# Nanobody replacements at the FAM136A interface

The target is protein FAM136A from Mesangiospermae: MDHAGSMEERIVADRIRKKLEEVNVAAHKHLEGVQDHVNFTLQKEYFKCAHDCFDRRRTQEGITSCVENCGVPALSANNVVETEMAKFQERLNRSLMVCQDKFEAAKLQKMKTDATNELESCVNRSIDDSIRVLPHLVEQIKSTINMK

The starting nanobody, numbered sequentially rather than by an antibody scheme: EVQLVESGGGLVQPGGSLRLSCAASGRISVLFAMAWYRQAPGKGRELVAGIGLAGRTAYADSVKGRFTISRDNAKNTLYLQMNSLRPEDTAVYYCAASQIFFLDLDSDSESDWDYWGQGTLVTVSS

Co-folded model of the target and the binder:
């Protein structure tokens, strides 16, 4: 089935997959504090707020509306995280499209250098650069949702 | 792990149109290629169309000129606009995605696709 040339391409593909996973590991690591804040602090505040909505002066419809309002901070925080991570994803995609264009150009030109190795180098640089942005992005998220 | 969820399938008359969607959710990932496959009753799964991250497309001969594949890279969402539908287009349509950077979009090998959806049924019938 596959031989030495195909083996080399599979090895590079596997290394690129592992490198892409580094982004997920880094994102999870940097977002731990934000996720803990949403899952614990904002959730605790939600239940305290919702508890106080049960007041005999309110109708059942009024209680339901009051409880729904209590969830806004957590919902808003989740929306900020999702929005900023989508922007991060789009920036990474654009950076990797440049790598794809270079790879296709190298193939058309029959370059002496190994087009696959140049591709891997381009992908690695793009990923490493994206990972370097993550702590700054997370600080922006924390500021937007009013964490310390 | 990326999860793919298809939607938009249904019953339509011959000559009609449908638009399929496939949303990718879960972890941050780069999906270098995405594709639609279909499987008619009693048949094997066949490639319908593929699209790369930069927008290069490939189509099966049987759907050229009638189907248009597209993607929204920011949302990792894949679309298939199906026009001029025929009874032979009746099938379960599957979304597939790959993290293989140099995958040929017209690859026959199902093992080249890392993630698969559960499918959405399209029925074209009078």
């Amino acid at each position: 089935m596959d031989h030495a040339g195909s083996m080399e391409e599979r090895i590079v593909a596997d290394r690129i997959r592992k490198k892409l996973e580094e982004v997920n590991v880094a994102a999870h690591k940097h977002l731990e504090g934000v996720q803990d804040h949403v899952n614990f602090t904002l959730q605790k505040e939600y239940f305290k707020c919702a508890h106080d909505c049960f007041d005999r002066r309110r109708t059942q419809e009024g209680i339901t509306s009051c409880v729904e309002n209590c969830g806004v901070p957590a919902l808003s925080a989740n929306n900020v995280v999702e929005t900023e991570m989508a922007k991060f994803q789009e920036r990474l995609n654009r950076s990797l499209m440049v790598c794809q264009d270079k790879f296709e150009a190298a193939k058309l030109q029959k370059m002496k250098t190994d087009a696959t190795n140049e591709l891997e180098s381009c992908v690695n640089r793009s990923i490493d650069d994206s990972i370097r942005v993550l702590p700054h992005l997370v600080e922006q998220i924390k500021s937007t949702i009013n964490m310390k | 792990e990326v999860q793919l969820v298809e939607s938009g399938g249904g019953l339509v008359q011959p000559g009609g149109s449908l638009r399929l969607s496939c949303a990718a959710s879960g972890r941050i990932s780069v999906l270098f290629a995405m594709a639609w496959y279909r499987q008619a009753p009693g048949k094997g799964r066949e490639l319908v169309a593929g699209i790369g991250l930069a927008g290069r497309t490939a189509y099966a001969d049987s759907v050229k000129g009638r189907f248009t594949i597209s993607r929204d890279n920011a949302k990792n969402t894949l679309y298939l606009q199906m026009n001029s539908l025929r009874p032979e287009d009746t099938a379960v349509y599957y979304c597939a995605a790959s993290q293989i950077f140099f995958l040929d979009l017209d690859s026959d090998s199902e093992s080249d696709w890392d993630y698969w959806g559960q499918g959405t049924l399209v029925t074209v019938s009078s």

All structures and outcomes described here are computed predictions, and none is an experimental measurement.

## Ala54Trp

Ala54Trp, in the binder's CDR2, ranks lower than the starting design. Ala54 makes a backbone hydrogen bond to target Gln100, whereas the tryptophan candidate cannot be placed on the target with confidence. A backbone this close to a target helix may leave little room for an indole ring. Alanine stays.

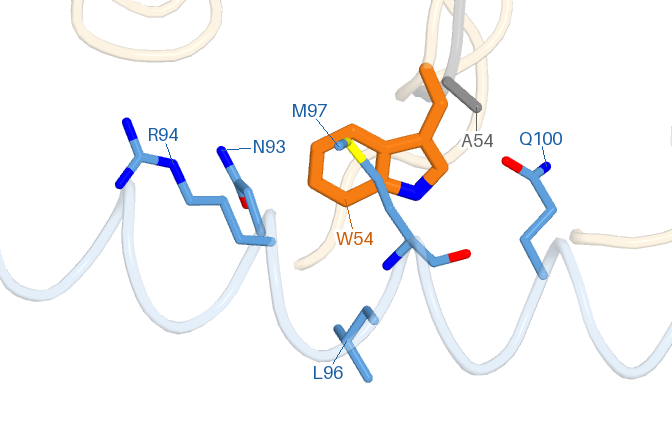
Ala54Trp laid onto the earlier design's pose, with the old side chain in gray, the new one in orange and target Asn93, Arg94, Leu96, Met97 and Gln100 in blue. Here and below, any dashes link polar atoms that lie close in one sampled model; the text counts only contacts that most of the models share.

## Ala54Leu

Ala54Leu is predicted to be damaging and is dropped. No reliable binding arrangement emerges, so the fate of the hydrogen bond to target Gln100 is unknown. Leucine and tryptophan differ in shape but are both much larger than alanine, which suggests a limit on size here.

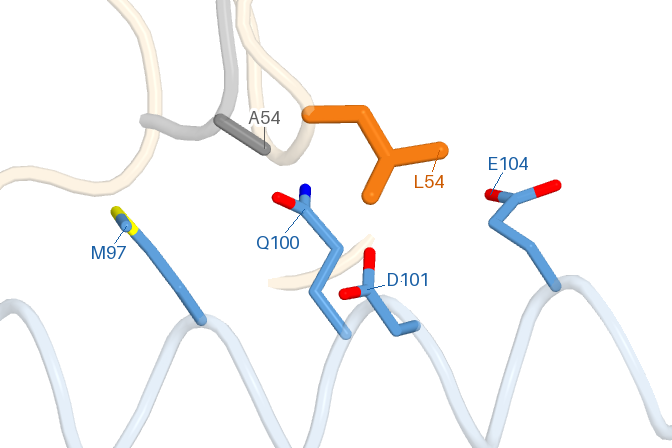
Ala54Leu laid onto the earlier design's pose, beside target Met97, Gln100, Asp101 and Glu104.

## Ile28His

In CDR1, Ile28His ranks lower, and isoleucine is kept. Ile28 rests against target Met85 and Phe88 and forms a backbone hydrogen bond to target Asn24. With histidine, the binder's placement is uncertain. A polar imidazole is plausibly a poor substitute for a branched hydrocarbon on this nonpolar patch.

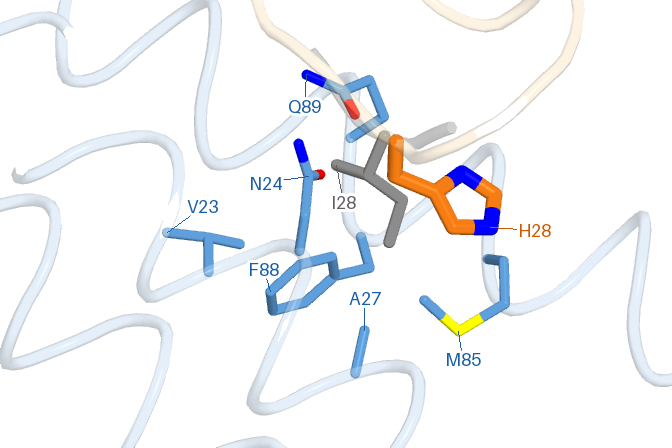
Ile28His among target Val23, Asn24, Ala27, Met85, Phe88 and Gln89.

## Gln99Arg

The CDR3 replacement Gln99Arg is predicted to be damaging and is not adopted. Gln99 only grazes target Arg17 and Leu20, and the arginine candidate yields no dependable complex. Such light contacts explain little, although a new positive charge near target Arg17 could be repelled.

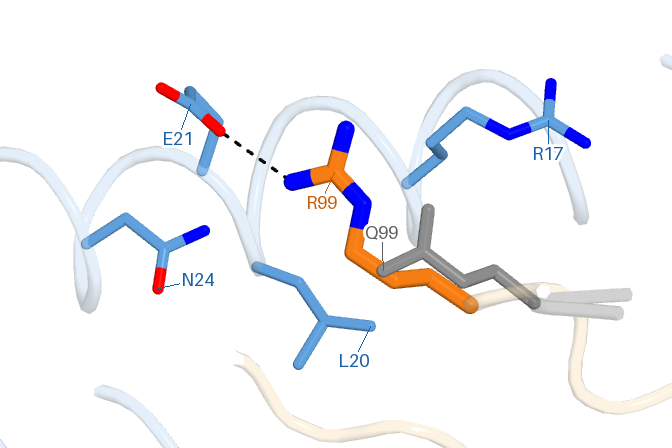
Gln99Arg near target Arg17, Leu20, Glu21 and Asn24.

## Leu53Val

Leu53Val, in CDR2, ranks lower than the starting design. Leu53 lies against target Asn93 and Met97, while the valine candidate has no trustworthy position on the target. Valine is also hydrophobic, but it is shorter and branches closer to the backbone, so it may fail to reach that surface. Leucine remains.

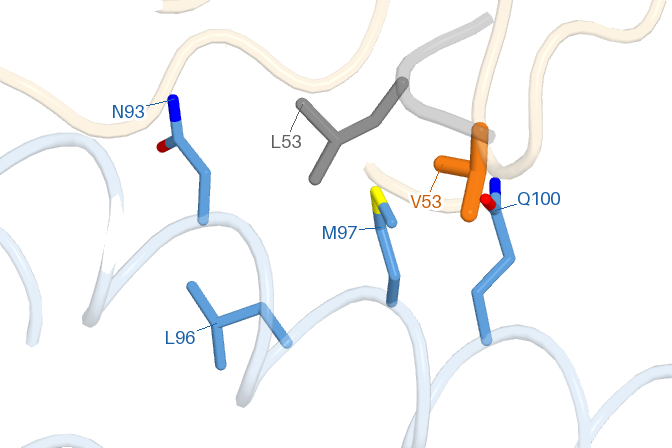
Leu53Val laid onto the earlier design's pose, with target Asn93, Leu96, Met97 and Gln100.

## Val30Leu

Val30Leu is predicted to be damaging, so CDR1 keeps its valine. Val30 nestles among target Leu20, Leu92 and Leu96, and with leucine the complex is too uncertain to interpret. Since both side chains are nonpolar, size or shape is the likelier problem: valine may already fill the available space.

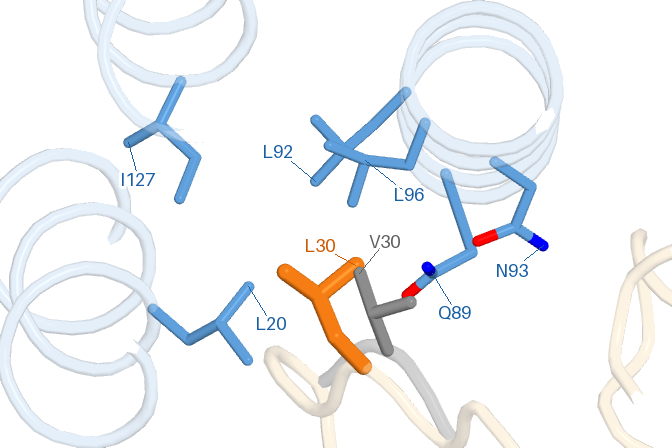
Val30Leu laid onto the earlier design's pose, with target residues including Leu20, Leu92 and Leu96.

## Ile100Pro

Ile100Pro, in CDR3, is predicted to be tolerated, ranking about level with the starting design. Isoleucine just brushes target Arg17, and proline sits more closely against it. The loop appears to accept the ring's constraint, but the closer contact brings no clear benefit and the replacement is not carried forward.

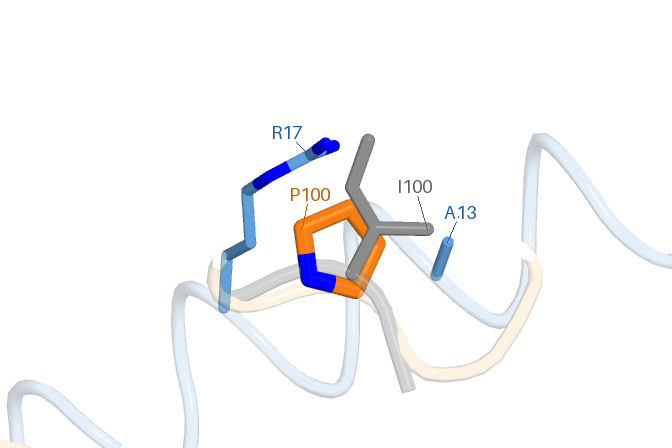
Ile100Pro beside target Ala13 and Arg17.

## Ile100Val

With Ile100Val, the ranking is essentially unchanged. Valine leans on target Ala13, where isoleucine has only a glancing contact with target Arg17. Together with the proline candidate, this suggests that the exact nonpolar shape matters little here. The starting sequence remains the best design so far.

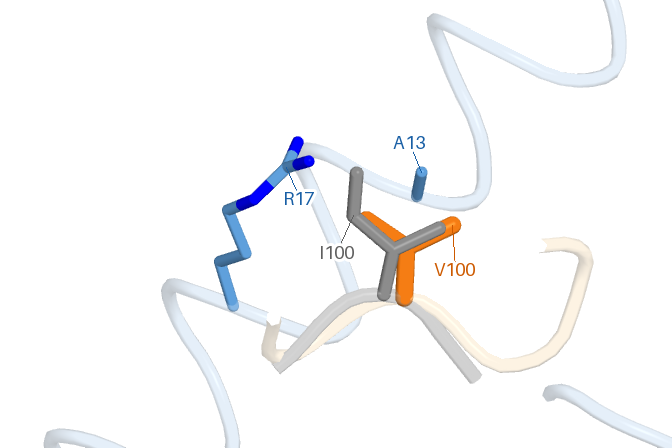
Ile100Val beside target Ala13 and Arg17.

## Phe101Pro

Phe101Pro, in CDR3, ranks far higher and becomes the best design so far. Phe101 contacts target Ile16, Gln100, Leu119 and Val123. Proline keeps the packing with Ile16 and Leu119 and makes a backbone hydrogen bond to Gln100. Elsewhere, binder Asp114 settles against target Arg17, while binder Phe32 leaves target Leu20 and binder Ala74 loses its backbone hydrogen bond to target Glu90.

Proline restricts backbone rotation and offers a compact nonpolar surface. It may therefore hold the loop in a suitable shape and let the main chain approach the target more closely than a phenyl ring allows.

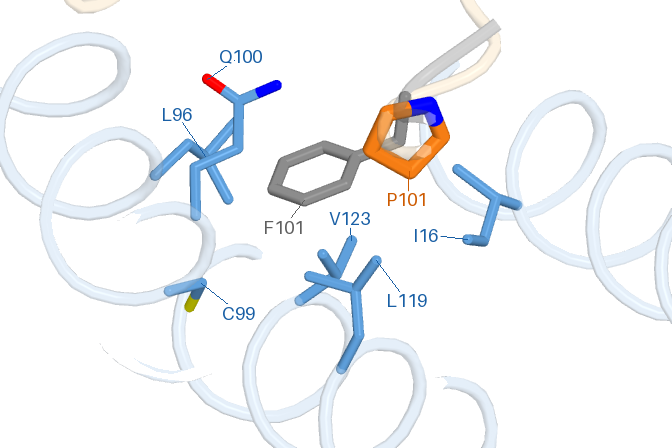
Phe101Pro with target residues including Ile16, Gln100, Leu119 and Val123.

## Phe32Leu

In CDR1, Phe32Leu is predicted to be strongly damaging and is discarded. Phe32 presses against target Leu96 and Gln100, which leucine hardly reaches. Binder Arg27 also loses its salt bridge to target Glu21 and its contact with target Asn24, and binder Asp114 no longer lies against target Arg17. These wider losses suggest that the broad aromatic ring helps seat the binder as a whole.

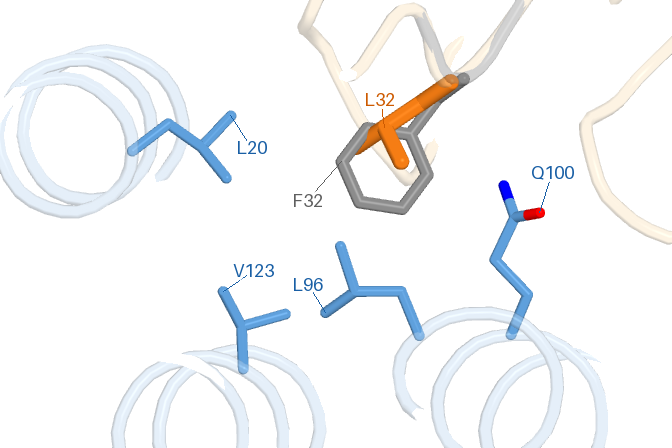
Phe32Leu near target Leu20, Leu96, Gln100 and Val123.

## Gly52Thr

Gly52Thr is predicted to be advantageous and joins Pro101 in the best design so far. The CDR2 glycine has no lasting contact with the target, whereas threonine forms a hydrogen bond to target Glu104. Binder Phe32, Leu53 and Ala54 also gain backbone hydrogen bonds to target Gln100. A hydroxyl is a good partner for a carboxylate, and replacing flexible glycine may also steady the neighboring backbone.

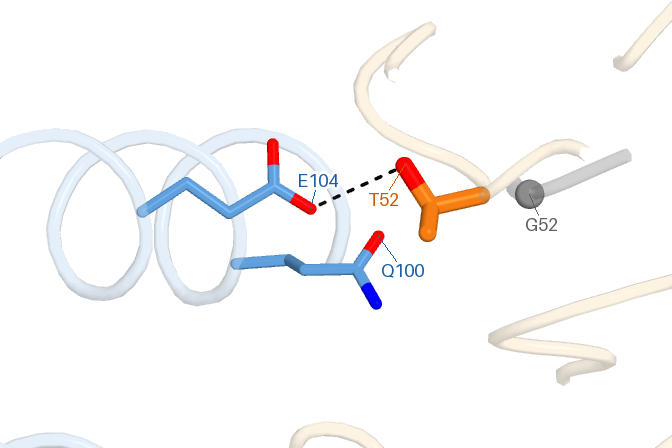
Gly52Thr beside target Gln100 and Glu104.

## Leu53Ala+Asp114Gln

Leu53Ala+Asp114Gln ranks far lower, and neither replacement is kept. In CDR2, Leu53 covers target Leu96 and Met97 and makes a backbone hydrogen bond to target Gln100, but alanine retains only a faint contact with Met97. In CDR3, Asp114 lies against target Arg17 in a salt bridge, whereas neutral glutamine scarcely meets it. Packing also disappears between binder Ala54 and target Asp101, and between binder Ile100 and target Arg17. Losing either nonpolar surface or a charge pair could be costly, and this candidate cannot separate the two.

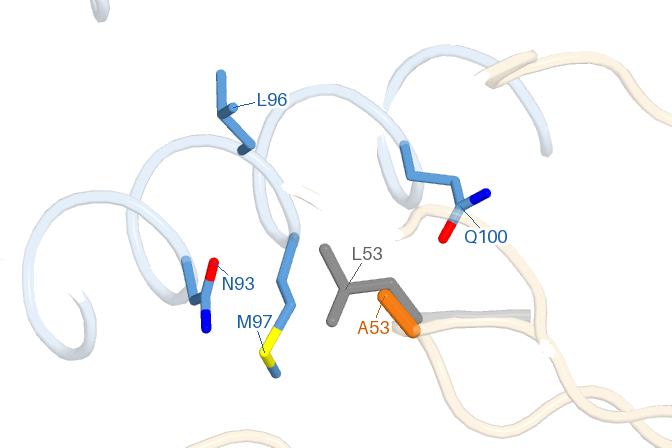
Leu53Ala with target Asn93, Leu96, Met97 and Gln100.

## Arg56Lys+Phe102Ile

The pair Arg56Lys+Phe102Ile is predicted to be severely damaging and is set aside. In CDR2, Arg56 rests on target Glu104. Lysine forms a salt bridge with that glutamate but also comes near the like charge of target Lys107. In CDR3, Phe102 fits among target Glu9, Val12, Ala13, Phe103, Thr116 and Leu119, while isoleucine makes no persistent contact. Binder Gln99 also loses its packing with target Leu20. Vacating the largely nonpolar pocket is a plausible cause, although lysine may contribute.

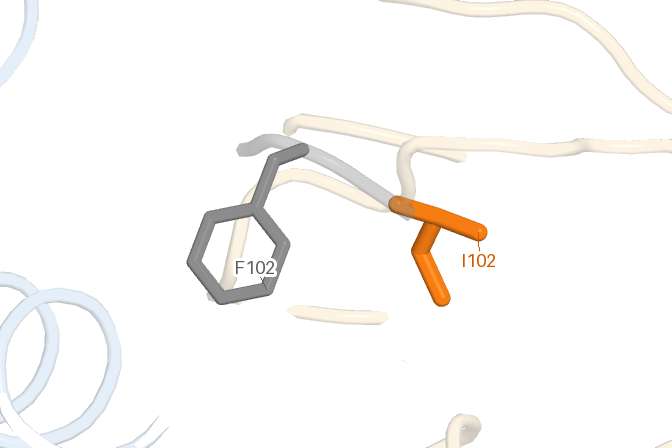
Phe102Ile, with the old binder laid onto the new pose and no target residue close enough to be drawn.

## Phe32Val

Phe32Val ranks far lower than the best design so far. Phe32 packs with target Leu96 and Gln100 and has a backbone hydrogen bond to the latter, while valine merely skims Gln100. Binder Ile28 gains contact with target Met85, but binder Ala54 and Phe102 lose their packing with target Asp101 and Val12, respectively. The hydrogen bond from framework Asn76 to target Asn93 also goes. As with leucine, a smaller aliphatic group seems unable to stand in for the ring, so Phe32 stays.

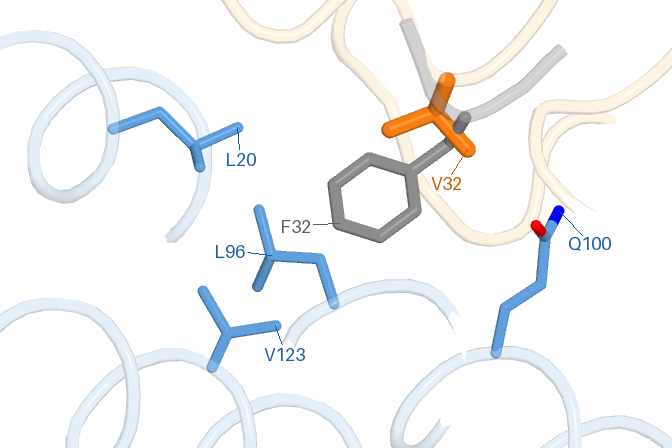
Phe32Val near target Leu20, Leu96, Gln100 and Val123.

## Ile100Asp+Phe102Met

Ile100Asp+Phe102Met, both in CDR3, ranks higher and becomes the best design so far. Ile100 contacts target Ala13 and Arg17, and aspartate keeps only Ala13. Methionine reaches the same target residues as phenylalanine: Glu9, Val12, Ala13, Phe103, Thr116 and Leu119.

The contacts do not explain the gain, and neither replacement can be credited alone. Flexible methionine may adapt better to the pocket, and aspartate may suit the positive charge of nearby target Arg17, although no salt bridge between them is modelled.

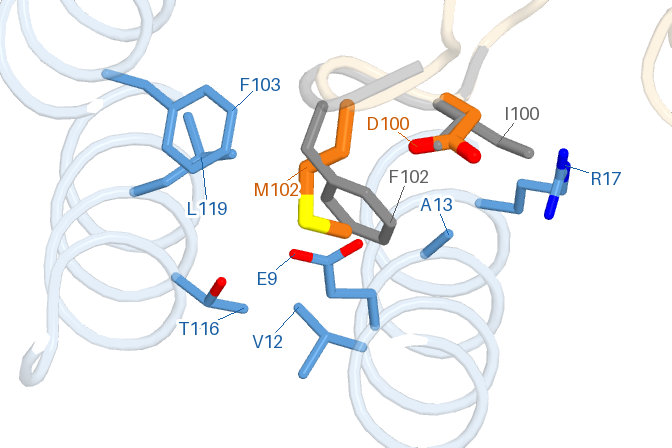
Ile100Asp+Phe102Met with target Glu9, Val12, Ala13, Arg17, Phe103, Thr116 and Leu119.

## Pro101Leu

Pro101Leu is predicted to be strongly damaging, and proline is retained. Leucine preserves the backbone hydrogen bond to target Gln100 and the contact with target Leu119, but packs with target Gln100 in place of Ile16. Binder Asp100 loses contact with target Ala13, as does binder Met102 with target Thr116. The hydrogen bond alone thus seems insufficient. Proline's advantage over both leucine and phenylalanine more likely comes from its compactness or its hold on the loop's shape.

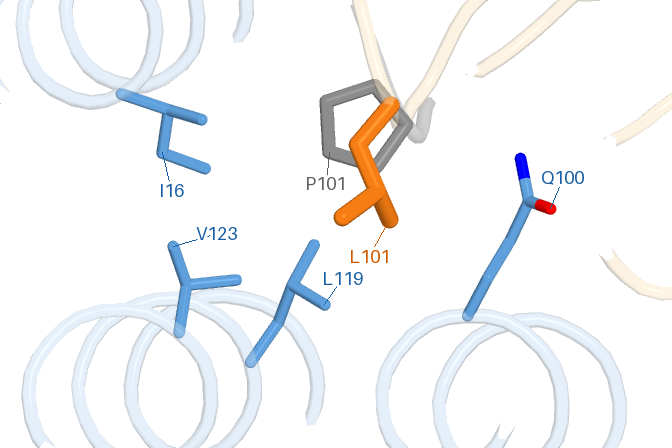
Pro101Leu among target Ile16, Gln100, Leu119 and Val123.

## Arg56Ser

Arg56Ser ranks about the same as the best design so far and is not taken up. Arg56 lies against target Glu104 and forms a salt bridge with it, while serine offers a hydrogen bond instead. A small polar group appears to serve about as well as a positive charge at this CDR2 position.

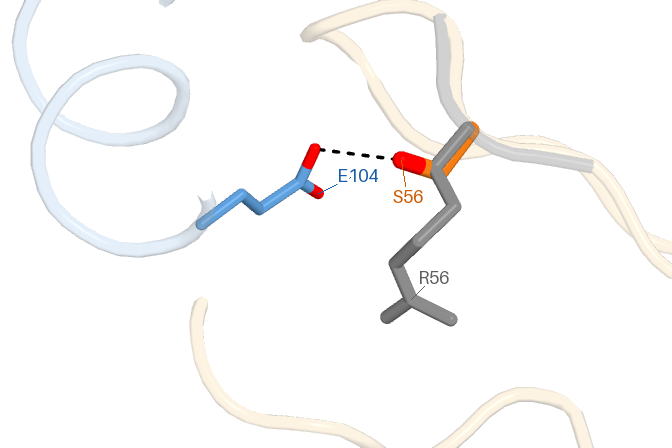
Arg56Ser beside target Glu104.

## Arg27Ser

Arg27Ser, in CDR1, is predicted to be tolerated, with no clear gain, so arginine stays. Arg27 forms a salt bridge with target Glu21 and rests on target Asn24. Serine keeps only a marginal contact with Asn24, and binder Ile28 loses its packing with target Val23. The salt bridge may add little because water competes for both charges.

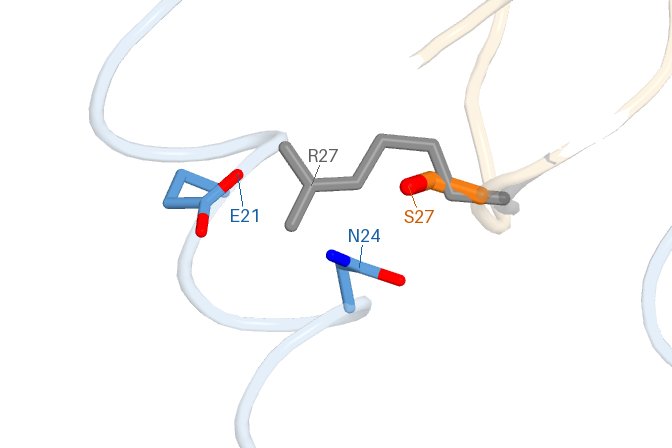
Arg27Ser beside target Glu21 and Asn24.

## Gly52Thr+Ile100Asp+Phe101Pro+Phe102Met

The best design overall carries Gly52Thr+Ile100Asp+Phe101Pro+Phe102Met. It ranks far higher than the starting design, and its interface with the target's helices is predicted with confidence.

Its sequence is: EVQLVESGGGLVQPGGSLRLSCAASGRISVLFAMAWYRQAPGKGRELVAGITLAGRTAYADSVKGRFTISRDNAKNTLYLQMNSLRPEDTAVYYCAASQDPMLDLDSDSESDWDYWGQGTLVTVSS

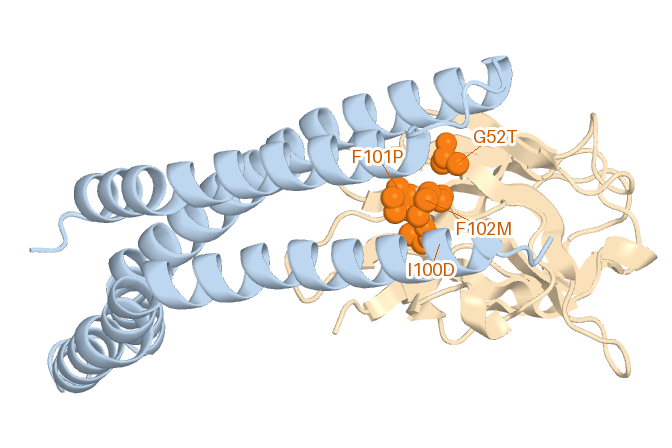
The whole final complex, with the target in pale blue, the binder in pale orange and the side chains that differ from the start as orange spheres.

## What the predictions favor against FAM136A

The predictions favor closely fitted nonpolar side chains from all three binder loops. In CDR1, these are Ile28 against target Val23 and Phe88, Val30 among the target's leucines, and aromatic Phe32 against target Leu96 and Gln100. CDR2 does best with leucine's reach at position 53 and a small alanine at 54. CDR3 favors proline at 101 and a side chain at 102 that occupies the pocket around target Val12, Phe103 and Leu119, with Met102 alongside Asp100 the best combination tried.

The polar contacts center on target Gln100, which forms backbone hydrogen bonds with binder Phe32, Leu53, Ala54 and Pro101. Threonine is favored over glycine at binder position 52, where it meets target Glu104. Acidic binder Asp114 opposite target Arg17 seems worth keeping, although it is replaced only as part of a pair. Binder positions 27 and 56 accept serine, and position 100 accepts proline or valine in the starting design.

The predictions disfavor extra bulk at binder positions 30 and 54, smaller side chains at 32 and 53, histidine at 28, arginine at 99, and leucine or phenylalanine at 101. Isoleucine at 102 is also suspect, though it is seen only together with Arg56Lys.